Designing a minibinder against ATP phosphoribosyltransferase

An isoleucine on a beta strand marks the site where an 80-residue minibinder meets its target, ATP phosphoribosyltransferase from Micromonospora. Every structure here is computed, and every verdict on binding is inferred from those structures, with nothing measured.

The target sequence, possibly one domain of the enzyme, is MASEAVDIGITGYDVCVEWCLASGQSLTIRALPPARTSFVTYCTVAGRTPHTIYTEYPAITRAWLAACANPQPVRIVRLHGSTEGVIRADDTGAGLLLVTSGQTLAANGLDVEVPLLATDVCVVTRTLPPAGQTLIDLPSLPVLPLPSFCQAPGGSADKPIPRQRDGGLRR

The binder starts as MIELIKEALKRFEKAYNNGESFEELMKIIEELFNKIFKEKGKKFKIIDLPKRDKKHFKKLFKNVIEVLIEIFEELEEEEQ

Predicted structure:
């Protein structure tokens, strides 16, 4: 029996997206005027071929990697807190991190940055399943290929959705 | 509910002027809206906000309150 502890909240849009992707459930999200926009950002060291992605956002990472159709496996490791040092220390490491400015990444030697998802503060409520639609559909991440050094074999296939035209996740 | 909001705004302004931490300011807001939404059987929480400049949050604070009041009024309409 999993008890619901929160009905209404204030949180980041990134947290809402991660939760929706991980749980398969919907949220009603009410955006606010921007306060200080940040980005969930793919980060690594130039020339590195990543095998491990360290992140606080494992569900967003999985969705992003699936969209790139890379056959080379990449292991996802969930970490909480500061991950820049862990990424730098692992010669095969990359990360999906929350970035407000590039200064912290540069100070840690992470010189490849690919912003994936803009985030700021929002107000959120849970949506009951028989209720209406959410105000905002679960966002889909843009289809971005990994940098070429992150993809080992030449995956020539376009987005292979042979029979799933109702993808469910779109903006 | 107006009296709870007025009291919380006084606490917030005093805490802000006294240089209290971001976490302490958020606790004031969380306590306020938990009291307000408890009347409707709803739990309210501030979740995993990164440390933001107090100035940025104060700028946004009015809009947060307005949205939360709109949600409260929607819940009242559902009770009819």
């Amino acid at each position: 029996m999993a008890s619901e502890a929160v009905d209404i909240g204030i949180t980041g849009y990134d947290v809402c997206v991660e939760w929706c992707l991980a749980s398969g459930q919907s949220l009603t999200i009410r955006a606010l005027p921007p306060a200080r926009t940040s980005f969930v950002t793919y980060c690594t060291v130039a020339g590195r071929t990543p095998h491990t992605i360290y992140t606080e956002y494992p569900a967003i990472t999985r969705a992003w990697l699936a969209a790139c159709a890379n056959p080379q496996p990449v292991r996802i490791v969930r970490l909480h807190g500061s991950t820049e040092g862990v990424i730098r220390a692992d010669d095969t490491g990359a990360g999906l991190l929350l970035v407000t400015s590039g200064q912290t990444l540069a100070a840690n030697g992470l010189d490849v940055e690919v912003p994936l998802l803009a985030t700021d503060v929002c107000v959120v409520t849970r949506t009951l399943p028989p209720a209406g639609q959410t105000l905002i559909d679960l966002p889909s991440l843009p289809v971005l290929p990994l940098p070429s050094f992150c993809q080992a074999p030449g995956g020539s296939a376009d987005k292979p959705i042979p029979r799933q035209r109702d993808g469910g996740l779109r903006r | 509910m107006i009296e709870l909001i007025k009291e919380a705004l006084k606490r917030f302004e005093k805490a802000y002027n006294n240089g209290e931490s971001f976490e302490e300011l958020m606790k004031i807001i969380e306590e306020l809206f938990n009291k307000i939404f408890k009347e409707k059987g709803k739990k309210f929480k501030i979740i995993d906000l990164p440390k933001r400049d107090k100035k940025h949050f104060k700028k946004l604070f009015k809009n947060v309150i307005e949205v939360l009041i709109e949600i409260f009024e929607e819940l009242e309409e559902e009770e009819q």

That isoleucine is the target's Ile10. In the starting model, binder residues 43 to 47 pair with the target backbone from Asp7 to Thr11. The binder's third helix lies against the target's Ile8, Ile10, Val121, Val123 and the stretch from Arg30 to Arg36. Substitutions are always in the binder, and each mutant is compared with the parent sequence, the best design so far.

Consider N63H+E74P: does predicted binding drop? Yes, steeply, and the mutant cannot be placed reliably on the target. In the parent's third helix, Asn63 rests against the target's Pro33 and Glu74 forms a salt bridge with its Arg30. Proline removes that charge and tends to break helices, while histidine adds bulk, so either could be responsible.

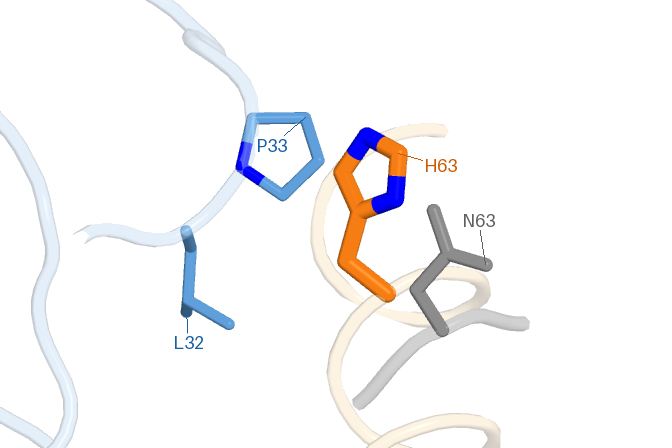
N63H is shown near the target's Leu32 and Pro33, with the old side chain gray, the new one orange and target residues blue. Here and below, any dashes link polar atoms that lie close in one sampled model; the text follows the consensus of the predictions, so the two can differ.

Is binding impaired by I47H+I71Q? Yes, severely in the prediction, which settles on no clear pose. The binder's Ile47, just past its strand, hydrogen-bonds through its backbone to the target's Ile10 and Thr11. Ile71, on the third helix, touches the target's Ile8 and Arg30. Both replacements are more polar and may suit this largely hydrophobic surface poorly.

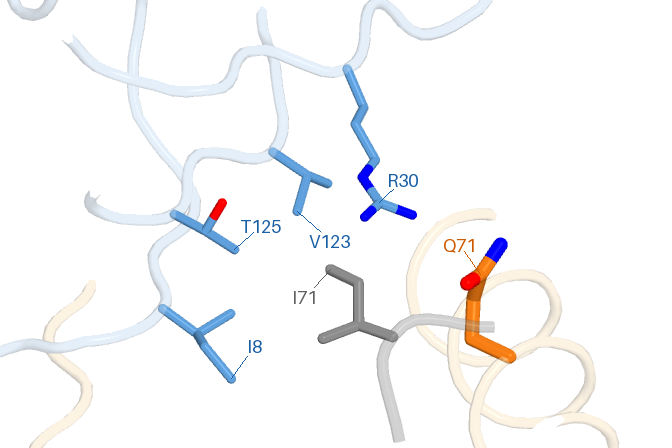
I71Q is laid onto the parent's pose near the target's Ile8, Arg30, Val123 and Thr125.

Is there any binding benefit from D48F+E74D? None; the pair is a predicted liability. The binder's loop residue Asp48 touches the target's Val15, but Phe48 finds no lasting partner. The pose shifts, and Asp74 lies beside the target's Asp137, trading the Arg30 salt bridge for a probably repulsive pairing. The binder's Phe44 and Ile46 also lose contact with the target's Gly9 and Ile10, respectively.

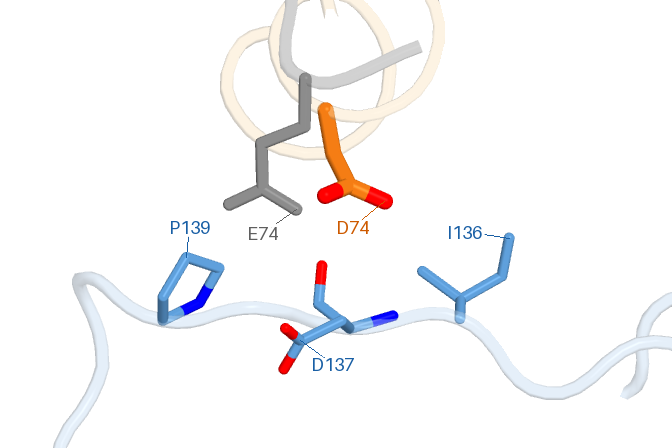
E74D is shown near the target's Ile136, Asp137 and Pro139, with the old binder laid onto the new pose.

Does I47Y+N63D+L68H bind more tightly than the parent sequence? No, it is predicted to bind far less tightly, with no dependable placement. The mutant enlarges the binder's Ile47 beside the strand pairing and puts a charge where Asn63 meets the target's Pro33. Leu68, on the third helix, only grazes the target's Ile8, Ile10 and Val123, but a polar histidine may be unwelcome among them.

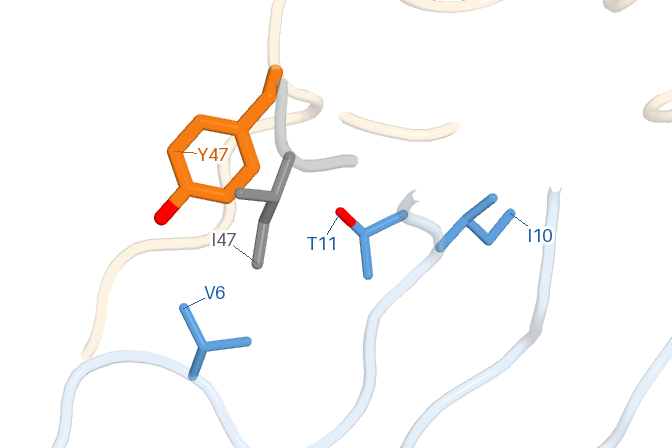
I47Y is laid onto the parent's pose near the target's Val6, Ile10 and Thr11.

Take L49A+V67L: does binding fall? Yes, the prediction falls sharply and the pose becomes uncertain. The binder's loop residue Leu49 leans on the target's Thr11, while Val67 on the third helix fits against its Arg30, Leu32 and Val123. Alanine may leave a gap and leucine may crowd its neighbors, even though both are nonpolar.

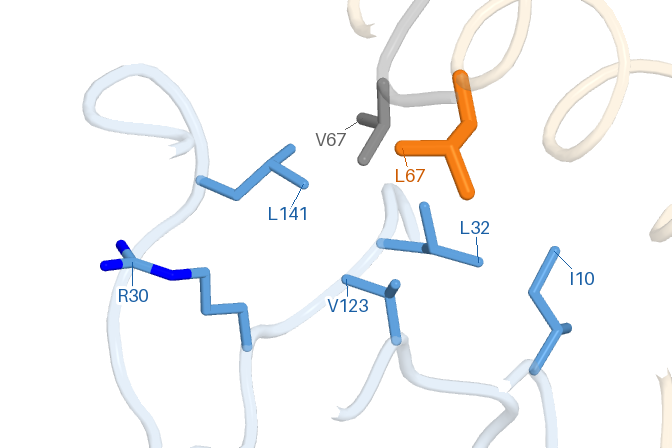
V67L is shown among the target's Ile10, Arg30, Leu32, Val123 and Leu141.

Does K43R+I71T impair binding? Yes, heavily according to the model, which finds no convincing arrangement. The binder's strand residue Lys43 touches the target's Ala5 and makes backbone hydrogen bonds to its Asp7 and Ile8. Arginine keeps the charge but is bulkier, while threonine at position 71 offers the target's Ile8 less hydrophobic surface. Their effects cannot be separated.

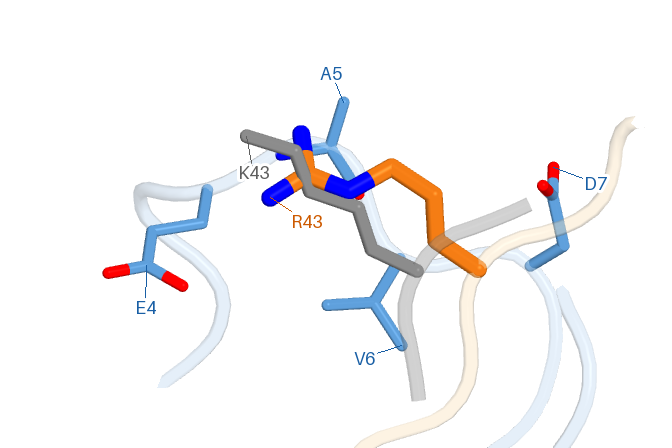
K43R is shown beside the target's Glu4, Ala5, Val6 and Asp7.

Is anything gained from F37N+E74K? No, predicted binding suffers. Phe37, on the binder's second helix, covers the target's Ile8, whereas Asn37 makes no consistent contact. Lys74 cannot keep the salt bridge to the target's Arg30 and only brushes its Asp137 and Pro139. In the shifted pose the binder's Phe44 also leaves the target's Gly9 and Ile10, suggesting poorer hydrophobic cover along the strand.

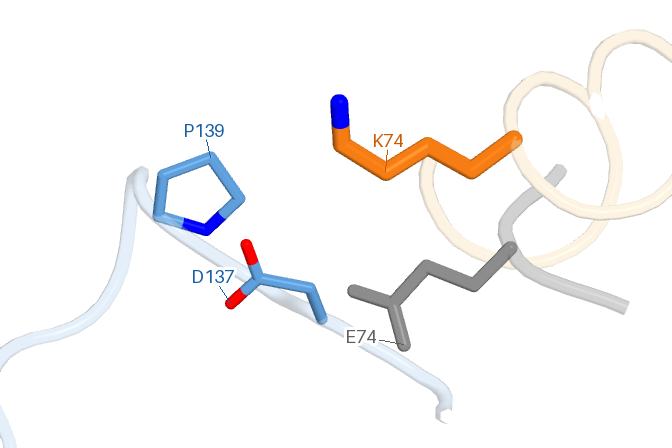
E74K is shown near the target's Asp137 and Pro139, with the old binder laid onto the new pose.

Does F44W+K45R+L60M hold the target more tightly than the parent does? No, the modelled hold is much weaker, and no pose is trustworthy. On the binder's strand, Phe44 lies across the target's Ile8, Gly9 and Ile10, and Lys45 touches its Val6. Leu60, on the third helix, meets the target's Leu32, Ala35 and Val121. Each substitution preserves chemical character, so shape may be the difficulty.

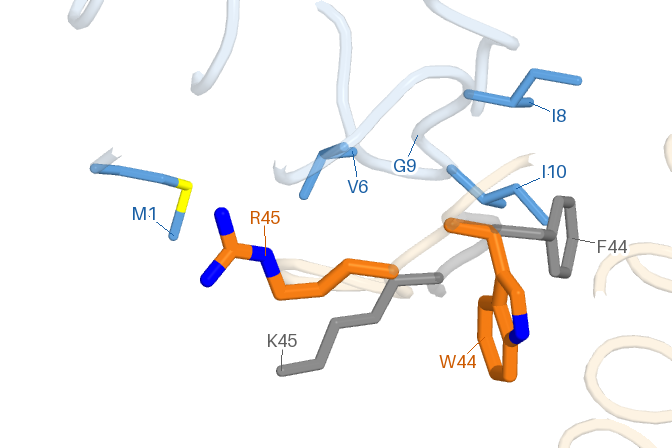
K45R and F44W are shown with the target's Met1, Val6, Ile8, Gly9 and Ile10.

Now judge F37Y+I47Y+L49S: does binding drop? Yes, the computed drop is large, and the binder's position is left unresolved. In the parent, Phe37 contacts the target's Ile8, and Ile47 and Leu49 sit by its Thr11. All three gain a hydroxyl group, which is costly to bury without a hydrogen-bond partner, though none is tested alone.

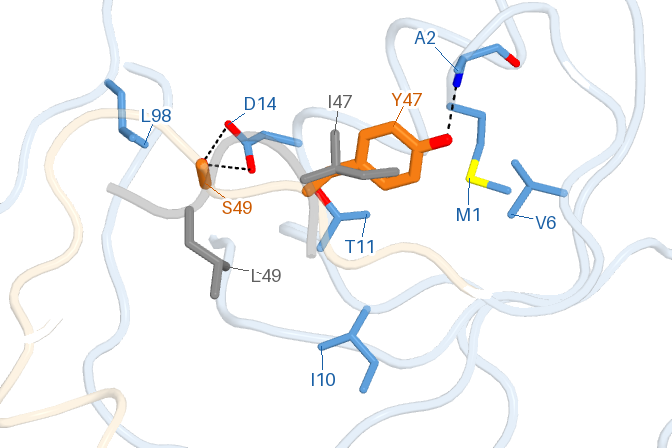
I47Y and L49S are shown near target residues including Val6, Ile10, Thr11 and Asp14.

Is binding harmed by K45H+R52W+E74W? Yes, it is predicted to weaken, and the pose is in doubt. The binder's Lys45 belongs to the paired strand, its loop residue Arg52 only skims the target's Ser38, Asp120 and Val121, and Glu74 bridges to the target's Arg30. Rings replace all three charged side chains, and without a reliable structure the cause stays open.

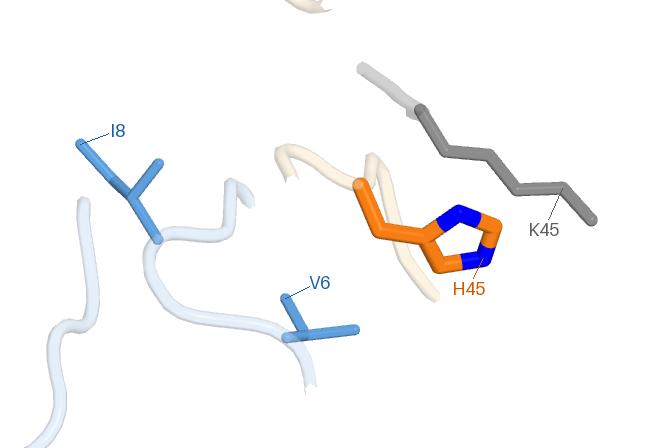
K45H is shown beside the target's Val6 and Ile8.

Any benefit from K42L+K43N? Yes, a predicted benefit, and this mutant becomes the parent sequence. Leu42, just before the binder's strand, keeps contact with the target's Asp7 but loses Ile8. Asn43 retains the backbone pairing and hydrogen-bonds to the backbone of the target's Ala5, which lysine merely touched. A short amide plausibly suits that spot.

The pose also shifts. The binder's Arg52 and Asp53 form salt bridges with the target's Asp120 and Arg36, respectively, and Lys59 hydrogen-bonds to the backbone of the target's Pro34. The binder's Glu74 gives up its bridge to the target's Arg30, so that bridge appears dispensable.

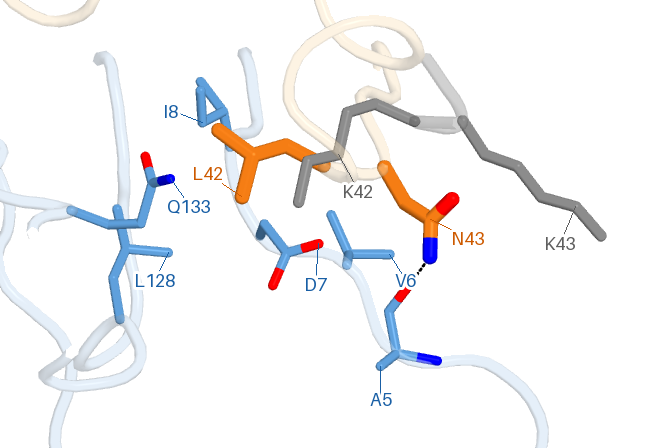
K43N and K42L are shown with the target's Ala5 to Ile8, Leu128 and Gln133.

Does K45Q+L75Q bind more tightly than this new parent? No, far less tightly in the prediction. The binder's Gln45 keeps lysine's backbone bonds and its contact with the target's Val6, while Gln75 on the third helix loses leucine's faint touch on the target's Leu135. The binder's Val67, Leu68 and Ile71 separate from the target's Leu32, Ile10 and Ile8, respectively, so a loosened helix may contribute.

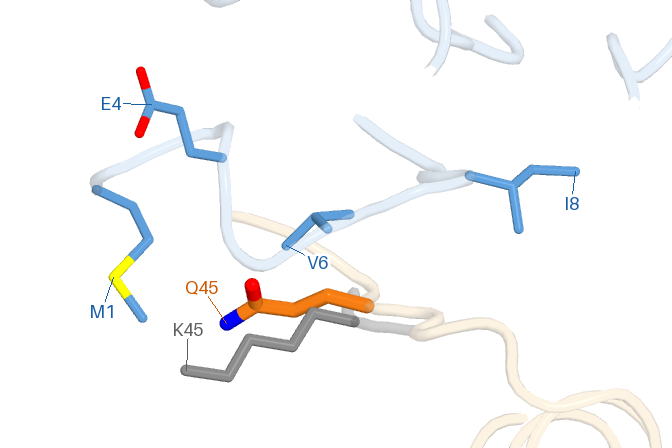
K45Q is shown near the target's Met1, Glu4, Val6 and Ile8.

With L42N+N43M+E79D, does binding decline? Yes, the predicted decline is steep. The binder's Asn42 only grazes the target's Asp7 and its neighbors, and Met43 loses the hydrogen bonds that Asn43 made to the target's Ala5, Asp7 and Ile8. Position 79, at the helix end, has no lasting target contact either way. Fraying at the start of the binder's strand is a likely explanation.

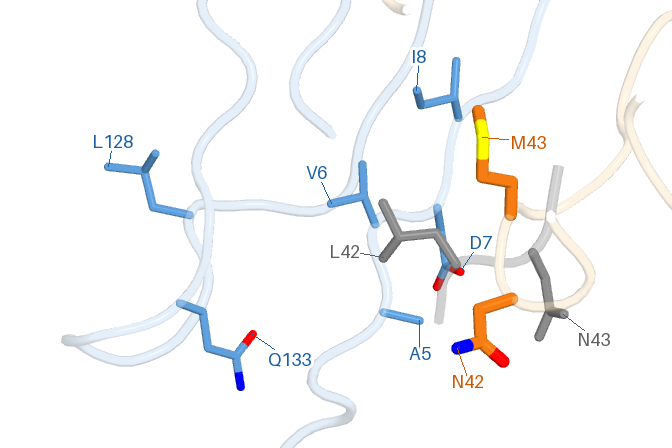
N43M and L42N are shown with the target's Ala5 to Ile8, Leu128 and Gln133.

Is binding impaired by K45L+E78Y? Yes, the model finds it weaker. The binder's Leu45 preserves the strand pairing and the contact with the target's Val6, and Tyr78, late in the third helix, reaches the target's Thr134, which glutamate did not. The binder's Leu49 gains contact with the target's Ile10 as Leu68 loses it. These contacts do not explain the result, although losing a positive charge near the target's Glu4 could matter.

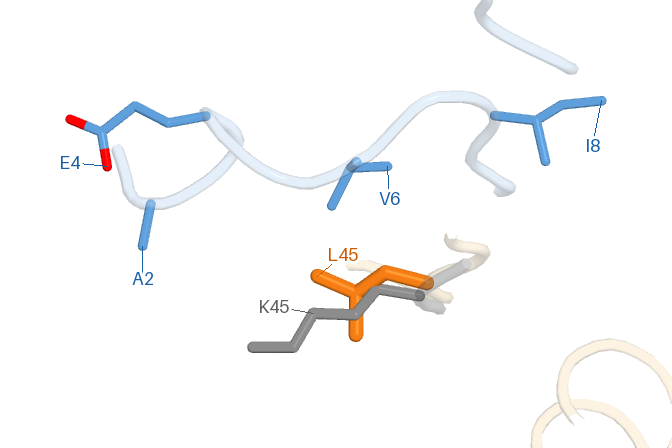
K45L is shown near the target's Ala2, Glu4, Val6 and Ile8.

Does K59A+L60W+E70M bring any benefit? None; this trio on the third helix is a major predicted liability. The binder's Ala59 cannot make lysine's hydrogen bond to the backbone of the target's Pro34. Trp60 keeps the target's Val121 but loses Ala35, and Met70 meets the target's Leu141 where glutamate met Leu138. The pose shifts and the binder's Ile46 leaves the target's Ile10, perhaps because tryptophan is too large here.

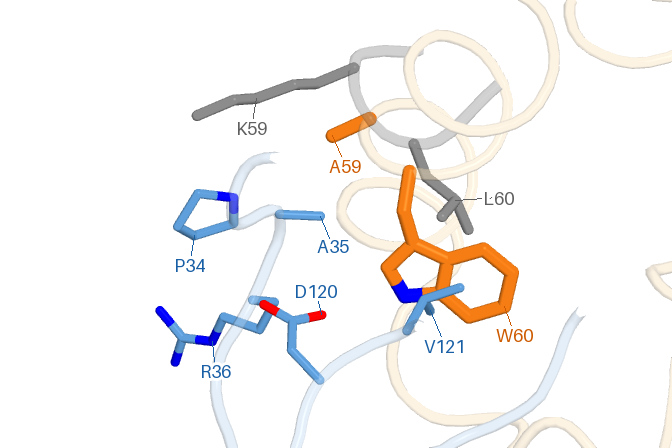
L60W and K59A are shown with the target's Pro34, Ala35, Arg36, Asp120 and Val121.

Does I46F+H56F bind more tightly than the parent sequence? Yes, it is predicted to, and both substitutions are carried forward. On the binder's strand, Phe46 contacts the target's Ile10 as isoleucine did, possibly covering it more fully. On the third helix, Phe56 only brushes the target's Ala35 and Arg36, whereas histidine rested on Arg36. The binder's Glu74 also escapes a like-charge encounter with the target's Asp137, though Arg52 loses its salt bridge. The contacts single out neither substitution.

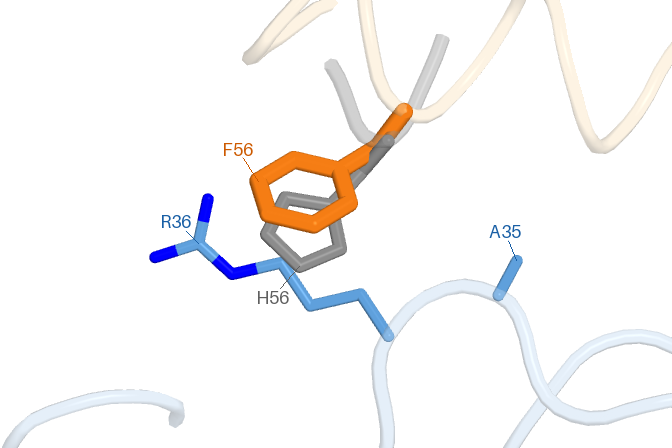
H56F is shown beside the target's Ala35 and Arg36.

Finally, consider R52F+K54R+N63S: does binding drop? No, predicted binding climbs, and the mutant replaces its parent. The binder's Arg52 no longer has a steady partner, whereas Phe52 settles against the target's Arg36 and Val121. Ser63 hydrogen-bonds to the backbone of the target's Pro33, which asparagine only touched, and position 54 stays clear of the target. The binder's Phe56 now lies against the target's Pro34 and Ala35 too. The smaller serine may let the helix sit closer, but the credit is shared.

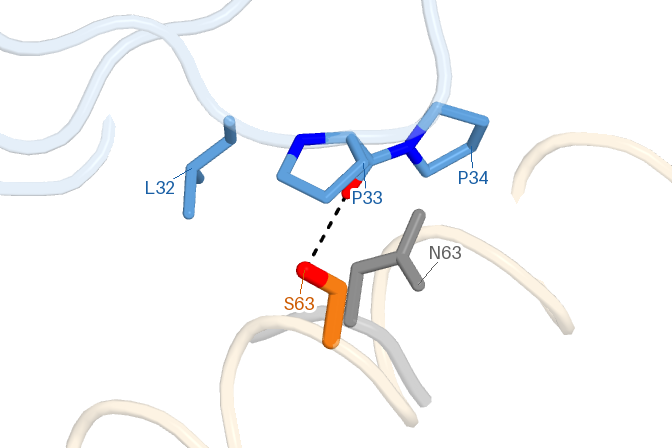
N63S is shown with the target's Leu32, Pro33 and Pro34.

The best design overall therefore carries K42L+K43N+I46F+R52F+K54R+H56F+N63S. It is predicted to bind far better than the start, with a confidently modelled interface, and its sequence is MIELIKEALKRFEKAYNNGESFEELMKIIEELFNKIFKEKGLNFKFIDLPKFDRKFFKKLFKSVIEVLIEIFEELEEEEQ

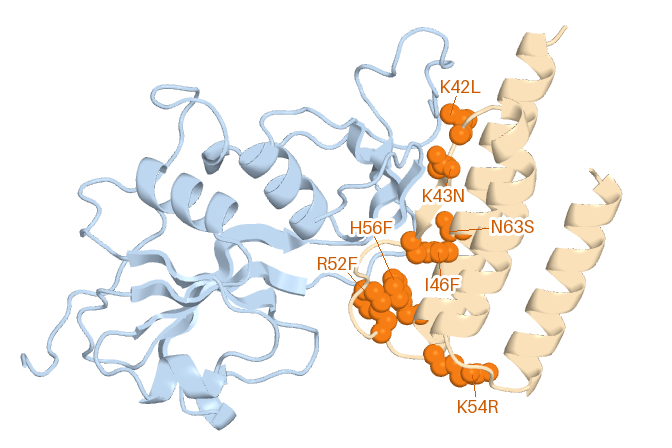
The final complex is shown with the target pale blue, the binder pale orange and side chains that differ from the start as orange spheres.

What does this target want? The predictions favor a binder strand whose backbone pairs with the target from Asp7 to Thr11. They favor a short amide at binder position 43 for the target's Ala5 backbone, and lysine at 45, which forms a salt bridge with the target's Glu4 in the final model. The target's Ile8 and Ile10 are best covered by hydrophobic side chains: the binder's Phe37, Phe44, Phe46, Val64 and Ile71. The binder's Ile47 and Leu49 sit against the target's Thr11, and Val67 meets its Leu32, Leu138 and Leu141.

Along the target's Pro33 to Arg36 loop and nearby Val121, the predictions favor phenylalanines at binder positions 52 and 56, leucine at 60, lysine at 59, a small hydrogen-bonding serine at 63, and Asp53 to pair with the target's Arg36. They disfavor polar replacements at binder positions 37, 47 and 71, tryptophan at 44 or 60, proline in the third helix, and an acidic side chain pressed against the target's Asp137. Since every substitution arrives with others, these preferences are inferences from combinations.